# Editing a minibinder against a DUF4406 protein

The surface this binder covers is mostly one helix, lined with aromatic and other hydrophobic side chains, with charged residues toward one end and an acidic tail nearby. It belongs to the target, a DUF4406 domain-containing protein from a viral metagenome. Effects on binding are judged by computer, so all structures and outcomes here are computed rather than measured.

Target sequence: MEKKEMEKGMKVVFIAGPYKAPTIYQTMWNIMEARRIALKYWALGYAVICPHSNSGLFDGGIREEPWYAGDQEFVRRSDIVVAMHGWRNSKGATAEIELAKELGKHIIFEKEEE

Starting binder: QTYKEMLAEIRKELPGTENMSARQLFERILEVAEEDSGSPEKLGKDPTKMIEVFKKLAKKRPGLRNILNMMADFVAKLAQ

Computed backbone of the complex, before any changes:
């Protein structure tokens, strides 16, 4: 049974949300929240692309254009896009959600954790 | 430890926070850390001091240890 389910492949979720913020506290919060949501979807059995985990280490070392293009390619390859609370405050996340809409992707809008 | 369990520990450690959102708890932890530091200045501009304050407070408040260590690790990675 488990072998059969894994042979079908996992649905892929892309986490779209704010990352860089005016203060290090706000950036840290954004990364923590993205990871919380990613863990939620991993626990539900999805394969998760969380760009906050990818870009958080390289923010000062790579120009912004490669990050945006890479993330948009990940959106194209995802089955579901999950919009974090506050995604409208991020140019990157807004672009990702707009792309998901253009492609007819299933979009889930997450609430902030209470 | 799940995220919900961690939030519950924080709410237990910090009286008056039962109805706070996760964002509000995070901001409250920062306020407590700044108060404990004794500095009138905000911590957000000196990563080394932020880490020292978080680690020091984690020793004083075991219920906050997990979240403060995680915050210190994030700051350390962002400062590289």
């Amino acid at each position: 049974m488990e072998k059969k389910e894994m042979e079908k492949g996992m649905k892929v979720v892309f986490i779209a949300g704010p990352y860089k913020a005016p203060t290090i506290y706000q950036t840290m919060w954004n990364i923590m929240e993205a990871r919380r949501i990613a863990l939620k979807y991993w626990a539900l059995g999805y394969a998760v692309i969380c760009p906050h985990s990818n870009s958080g280490l390289f923010d000062g070392g790579i120009r912004e254009e490669p990050w945006y293009a890479g993330d948009q390619e990940f959106v194209r390859r995802s089955d579901i896009v999950v919009a974090m609370h506050g995604w409208r405050n991020s140019k990157g996340a807004t672009a990702e959600i707009e792309l998901a809409k253009e492609l007819g992707k299933h979009i889930i809008f997450e609430k902030e954790e209470e | 430890q799940t995220y919900k369990e961690m939030l519950a520990e924080i709410r237990k450690e910090l009286p008056g926070t039962e109805n706070m959102s996760a964002r509000q708890l995070f901001e409250r932890i920062l306020e407590v850390a700044e108060e404990d530091s004794g500095s009138p200045e905000k911590l957000g501009k000196d990563p080394t001091k932020m880490i020292e304050v978080f680690k020091k407070l984690a020793k004083k408040r075991p219920g906050l240890r997990n979240i403060l260590n995680m915050m210190a690790d994030f700051v350390a990675k962002l400062a590289q």

Each variant makes one edit to the current lead, the best design so far, and is compared with it. The starting binder is the first lead.

## M50W: what does tryptophan do in helix 3?

This edit is predicted to weaken binding. The binder's Met50 rests against the target's Ile24 and Tyr25, while the tryptophan variant cannot be placed reliably on the target. A rigid double ring may fit poorly where flexible methionine can adapt.

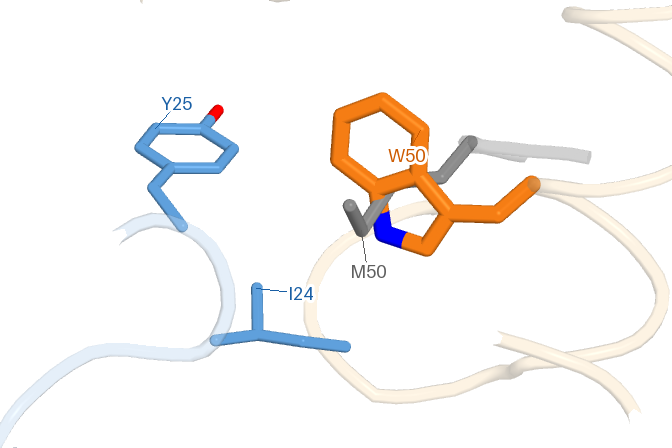
M50W beside the target's Ile24 and Tyr25, with the old side chain in gray, the new one in orange and target residues in blue. In every panel, a dashed line is a polar contact in that particular model; the text goes by what most predictions agree on, which may be fewer bonds.

## S21I: how does isoleucine fare in the loop before helix 2?

The variant is a far poorer predicted binder. The binder's Ser21 only grazes the target's tail of Glu112, Glu113 and Glu114, and with isoleucine no dependable binding arrangement emerges. Such slight contacts explain little, though the loop may need a small or polar residue.

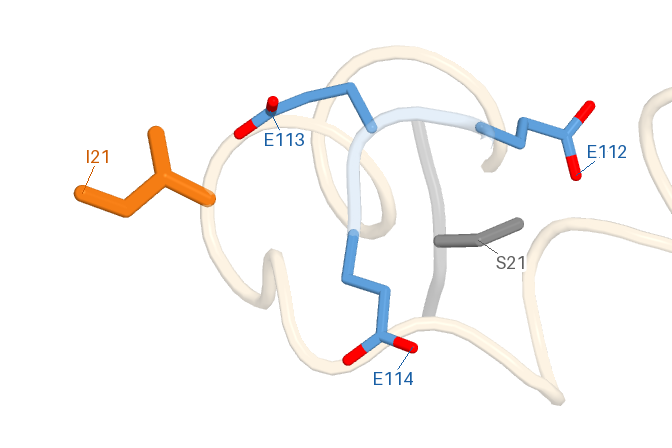
S21I laid onto the earlier design's pose, near the target's Glu112, Glu113 and Glu114.

## R23P: what happens with proline in helix 2?

Proline is expected to hurt. The binder's Arg23 lies against the target's Trp29 and forms a salt bridge with Glu112, whereas the variant's position is uncertain. Proline offers neither arginine's reach nor its charge, and may also disturb the helix.

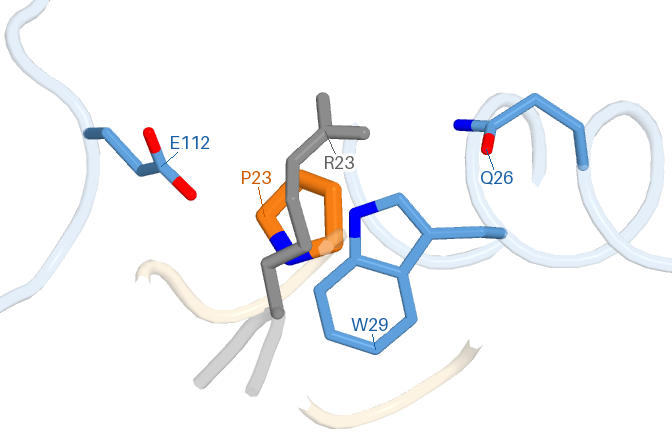
R23P with the target's Gln26, Trp29 and Glu112.

## A22R: what does arginine do in place of alanine?

A22R is predicted to strengthen binding greatly, and it becomes the current lead. The binder's Ala22 touches only the target's Glu113, including a hydrogen bond between backbones. Arg22 keeps touching Glu113, hydrogen-bonds to the backbone of Glu112 and Glu113, and forms a salt bridge with the target's Glu33. It also lies against the target's Arg36, despite their like charges.

Nearby, the binder's Arg23 trades its Glu112 contacts for a hydrogen bond to the target's Gln26, and the binder's Tyr3 leaves Glu113. The gain plausibly comes from a side chain long enough to reach the target's helix.

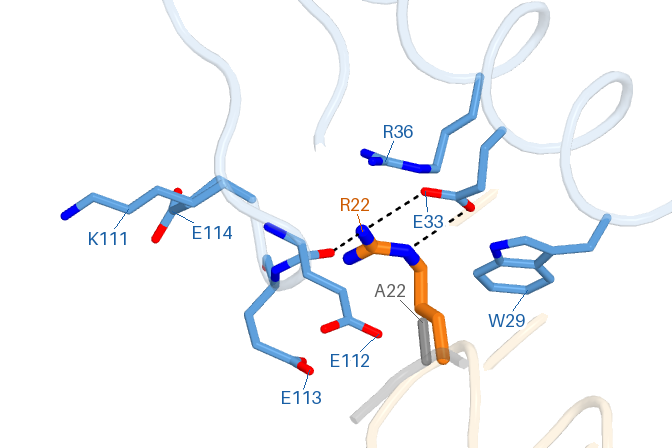
A22R among the target's Trp29, Glu33, Arg36 and tail residues Lys111 to Glu114.

## S21F: how does an aromatic ring suit the loop?

Predicted binding is much weaker. In the current lead, Ser21 just brushes the target's Glu113, and the phenylalanine variant has no trustworthy placement. As with isoleucine, hydrophobic bulk seems ill suited to this loop beside the acidic tail.

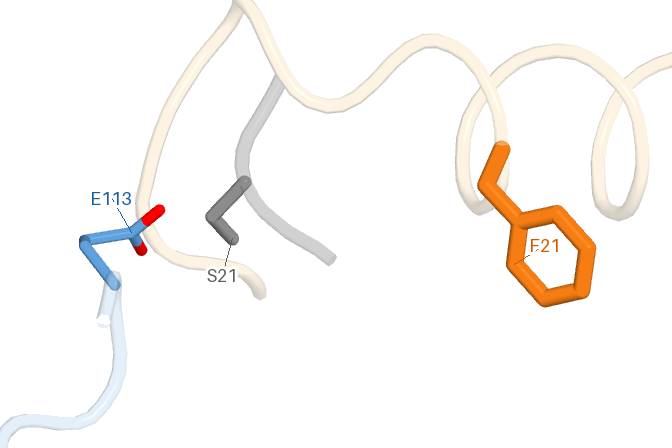
S21F laid onto the earlier design's pose, near the target's Glu113.

## R22D: what follows from reversing the charge?

Aspartate is expected to hurt badly. How this variant sits on the target is unresolved, but a short acid cannot reproduce Arg22's salt bridge with the target's Glu33. The surrounding glutamates probably repel it too.

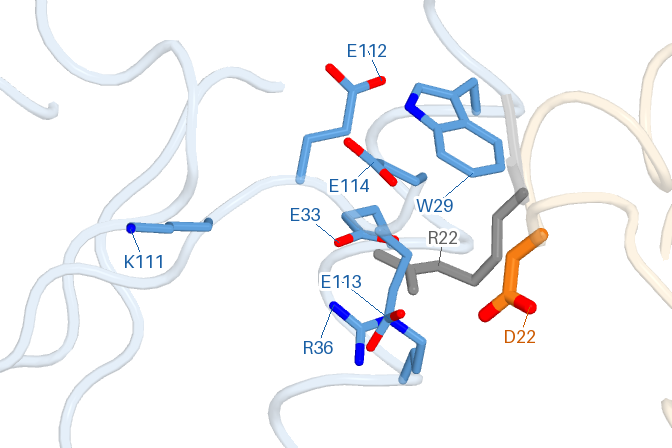
R22D with the target's Trp29, Glu33, Arg36 and Lys111 to Glu114.

## L30R: what does a charge do midway along helix 2?

Predicted binding is about the same, so the lead keeps Leu30. Both side chains contact the target's Tyr25, perhaps because arginine's hydrocarbon stem can stand in for leucine. Elsewhere, the binder's Phe54 meets Tyr25, while its Val75 and Leu78 lose touch with the target's Ile24.

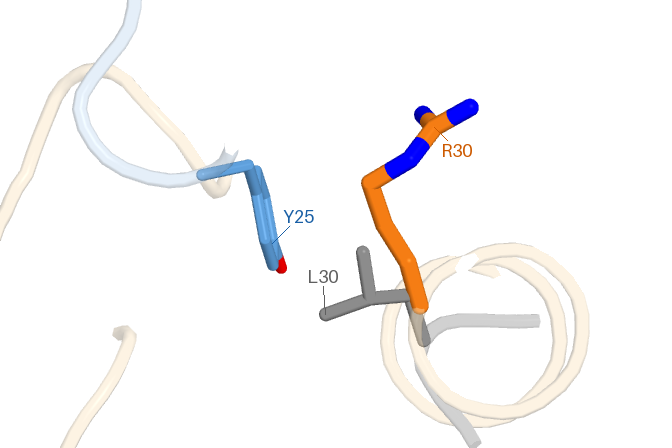
L30R beside the target's Tyr25.

## F74I: how does a smaller hydrophobic residue fare in helix 4?

F74I gives a better predicted binder and joins A22R in the current lead. Isoleucine touches the same target residues as phenylalanine: Met28, Ile31, Met32 and Arg35.

The differences lie around it. The binder's Phe54 gains contact with Met28, its Met71 reaches Met32, and its Glu34 hydrogen-bonds to the target's Tyr25, though Val75 loses the target's Ile24. The smaller side chain may let its neighbors settle closer.

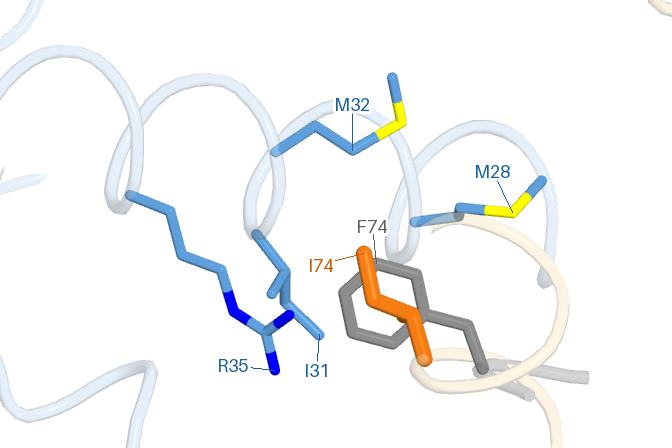
F74I against the target's Met28, Ile31, Met32 and Arg35.

## R22Q: what happens with a neutral amide?

Glutamine is predicted to weaken binding. In the current lead, Arg22 engages the target's Glu33, Arg36 and the backbone of Glu112. Gln22 meets only the tail, touching Glu113 and making a backbone hydrogen bond with Glu114. The binder's Gly44 also loses its backbone hydrogen bond to the target's Tyr25. Losing hold of the target's helix at position 22 is a likely cause.

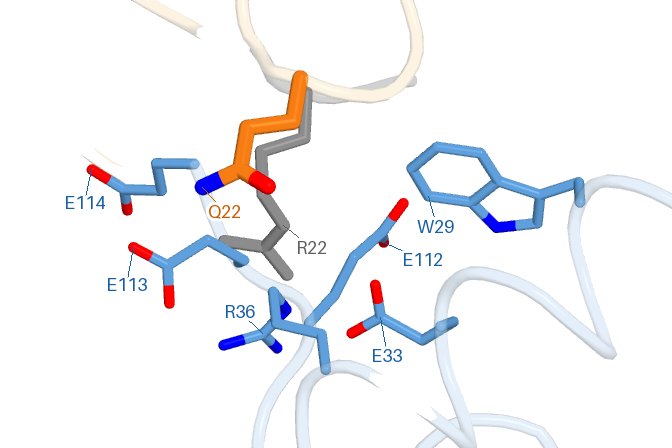
R22Q with the target's Trp29, Glu33, Arg36 and Glu112 to Glu114.

## R22D: how does aspartate fare alongside Ile74?

Once again, the variant is a much poorer predicted binder. Asp22 gives up arginine's contacts and sits against the target's Glu113, acid beside acid, which supports the idea of repulsion. A new contact between the binder's Lys77 and the target's Leu57 does not make up the loss.

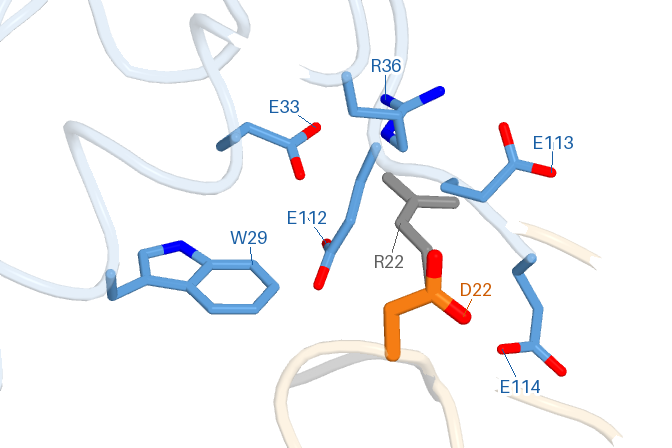
R22D with the target's Trp29, Glu33, Arg36 and Glu112 to Glu114.

## D73A: what does removing an acid from helix 4 do?

The edit is expected to make little difference, and it is not kept. The binder's Asp73 forms a salt bridge with the target's Arg35, while alanine has no lasting contact, and the binder's Ile74 slips off the target's Met32. Salt bridges exposed to water often contribute little, which may apply here.

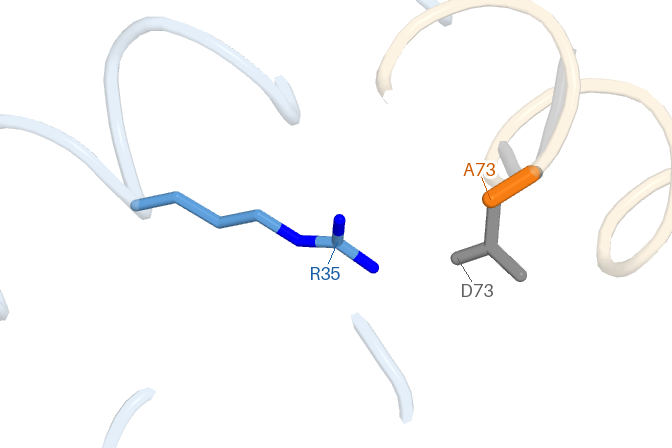
D73A near the target's Arg35.

## K4Y: what does tyrosine do in helix 1?

Predicted binding hardly moves, and Lys4 stays. Neither lysine nor tyrosine at this binder position keeps in contact with the target, so there is apparently little to gain or lose.

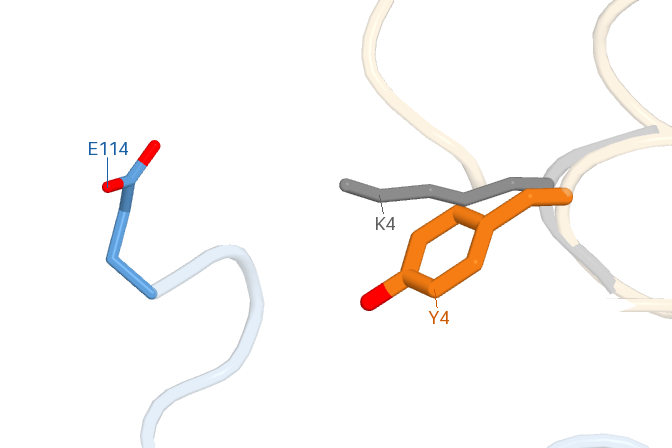
K4Y with the target's Glu114.

## K4I: how does isoleucine fare at the same spot?

This variant is about as good a predicted binder as the current lead, which stands. Ile4 makes no persistent target contact either. Its neighbor Tyr3 picks up the target's Leu39, to no evident benefit.

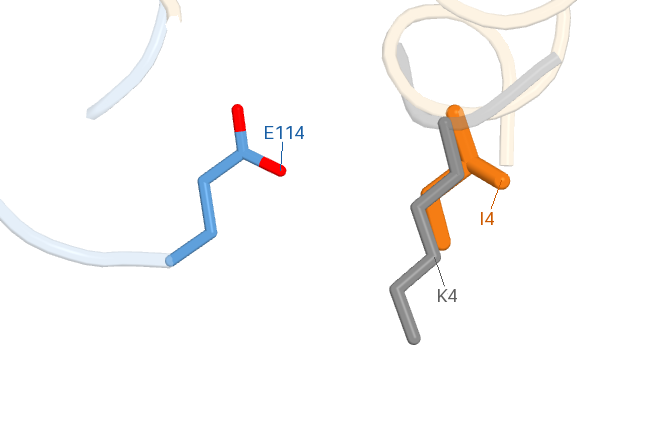
K4I with the target's Glu114.

## R22Y: what happens when a ring replaces arginine?

Tyrosine leaves predicted binding roughly unchanged, so Arg22 remains. The Glu33 salt bridge and the Glu112 hydrogen bond disappear, but the ring lies against the target's Trp29, Met32 and Arg36, and the binder's Tyr3 reaches the target's Leu39.

Positive charge therefore seems optional. Arginine and tyrosine both reach the target's helix, whereas alanine, glutamine and aspartate touch only the tail wherever they can be placed.

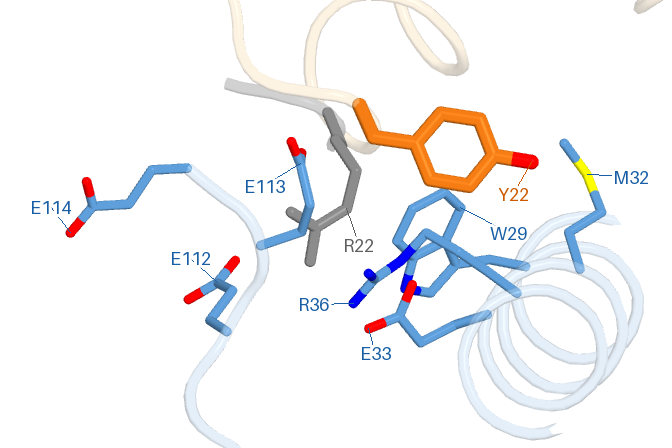
R22Y among the target's Trp29, Met32, Glu33, Arg36 and Glu112 to Glu114.

## E34N: what does a shorter polar residue do in helix 2?

It is expected neither to help nor to hurt appreciably, and the lead retains Glu34. That glutamate hydrogen-bonds to the target's Tyr25, which asparagine scarcely reaches. The bond appears dispensable, perhaps because other binder residues also hold Tyr25.

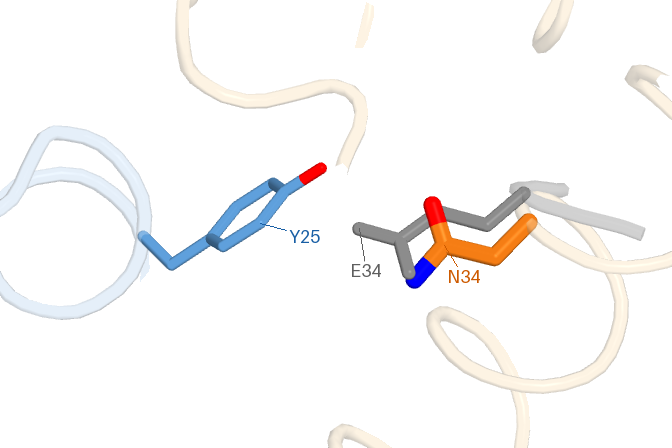
E34N near the target's Tyr25.

## Y3W: how does a larger ring fare in helix 1?

Predicted binding stays about level, and the edit is not carried forward. The binder's Tyr3 leans on the target's Arg36, and tryptophan keeps that contact while adding Met32. Touching more of the target does not automatically improve a design.

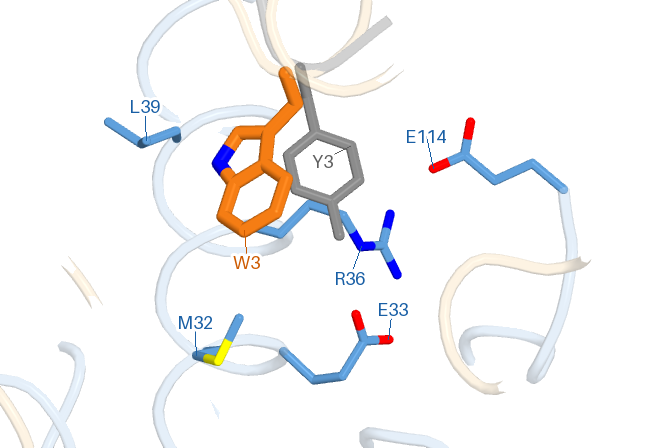
Y3W with the target's Met32, Glu33, Arg36, Leu39 and Glu114.

## The final design

The best design carries A22R and F74I. It is a far better predicted binder than the starting design, and its interface is modelled with confidence.

Final binder: QTYKEMLAEIRKELPGTENMSRRQLFERILEVAEEDSGSPEKLGKDPTKMIEVFKKLAKKRPGLRNILNMMADIVAKLAQ

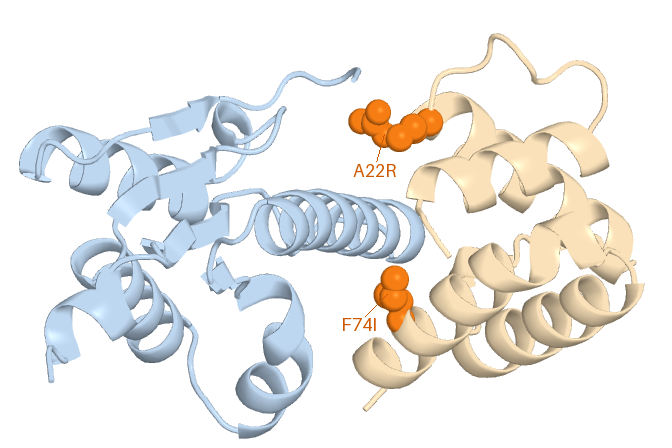
The final complex, with the target in pale blue, the binder in pale orange and the side chains that differ from the start as orange spheres.

## What this target wants

The predictions favor hydrophobic cover for the target's helix from Ile24 to Met32. The binder's Phe26, Met50, Phe54, Ile67, Met70, Met71, Ile74 and Leu78 supply much of it, though of these only positions 50 and 74 were edited. At both, the less bulky option is preferred: methionine over tryptophan at 50, and isoleucine over phenylalanine at 74.

At binder position 22, they favor a large side chain that reaches the target's helix, either arginine pairing with Glu33 or tyrosine lying against Trp29, Met32 and Arg36. Glutamine there is expected to hurt, and aspartate much more so. Next door, the predictions favor serine over bulky hydrophobic residues at 21, and arginine over proline at 23.

Binder positions 3, 4, 30, 34 and 73 tolerate the edits tried, even when a hydrogen bond or salt bridge is lost, but none of those edits offers a clear predicted gain.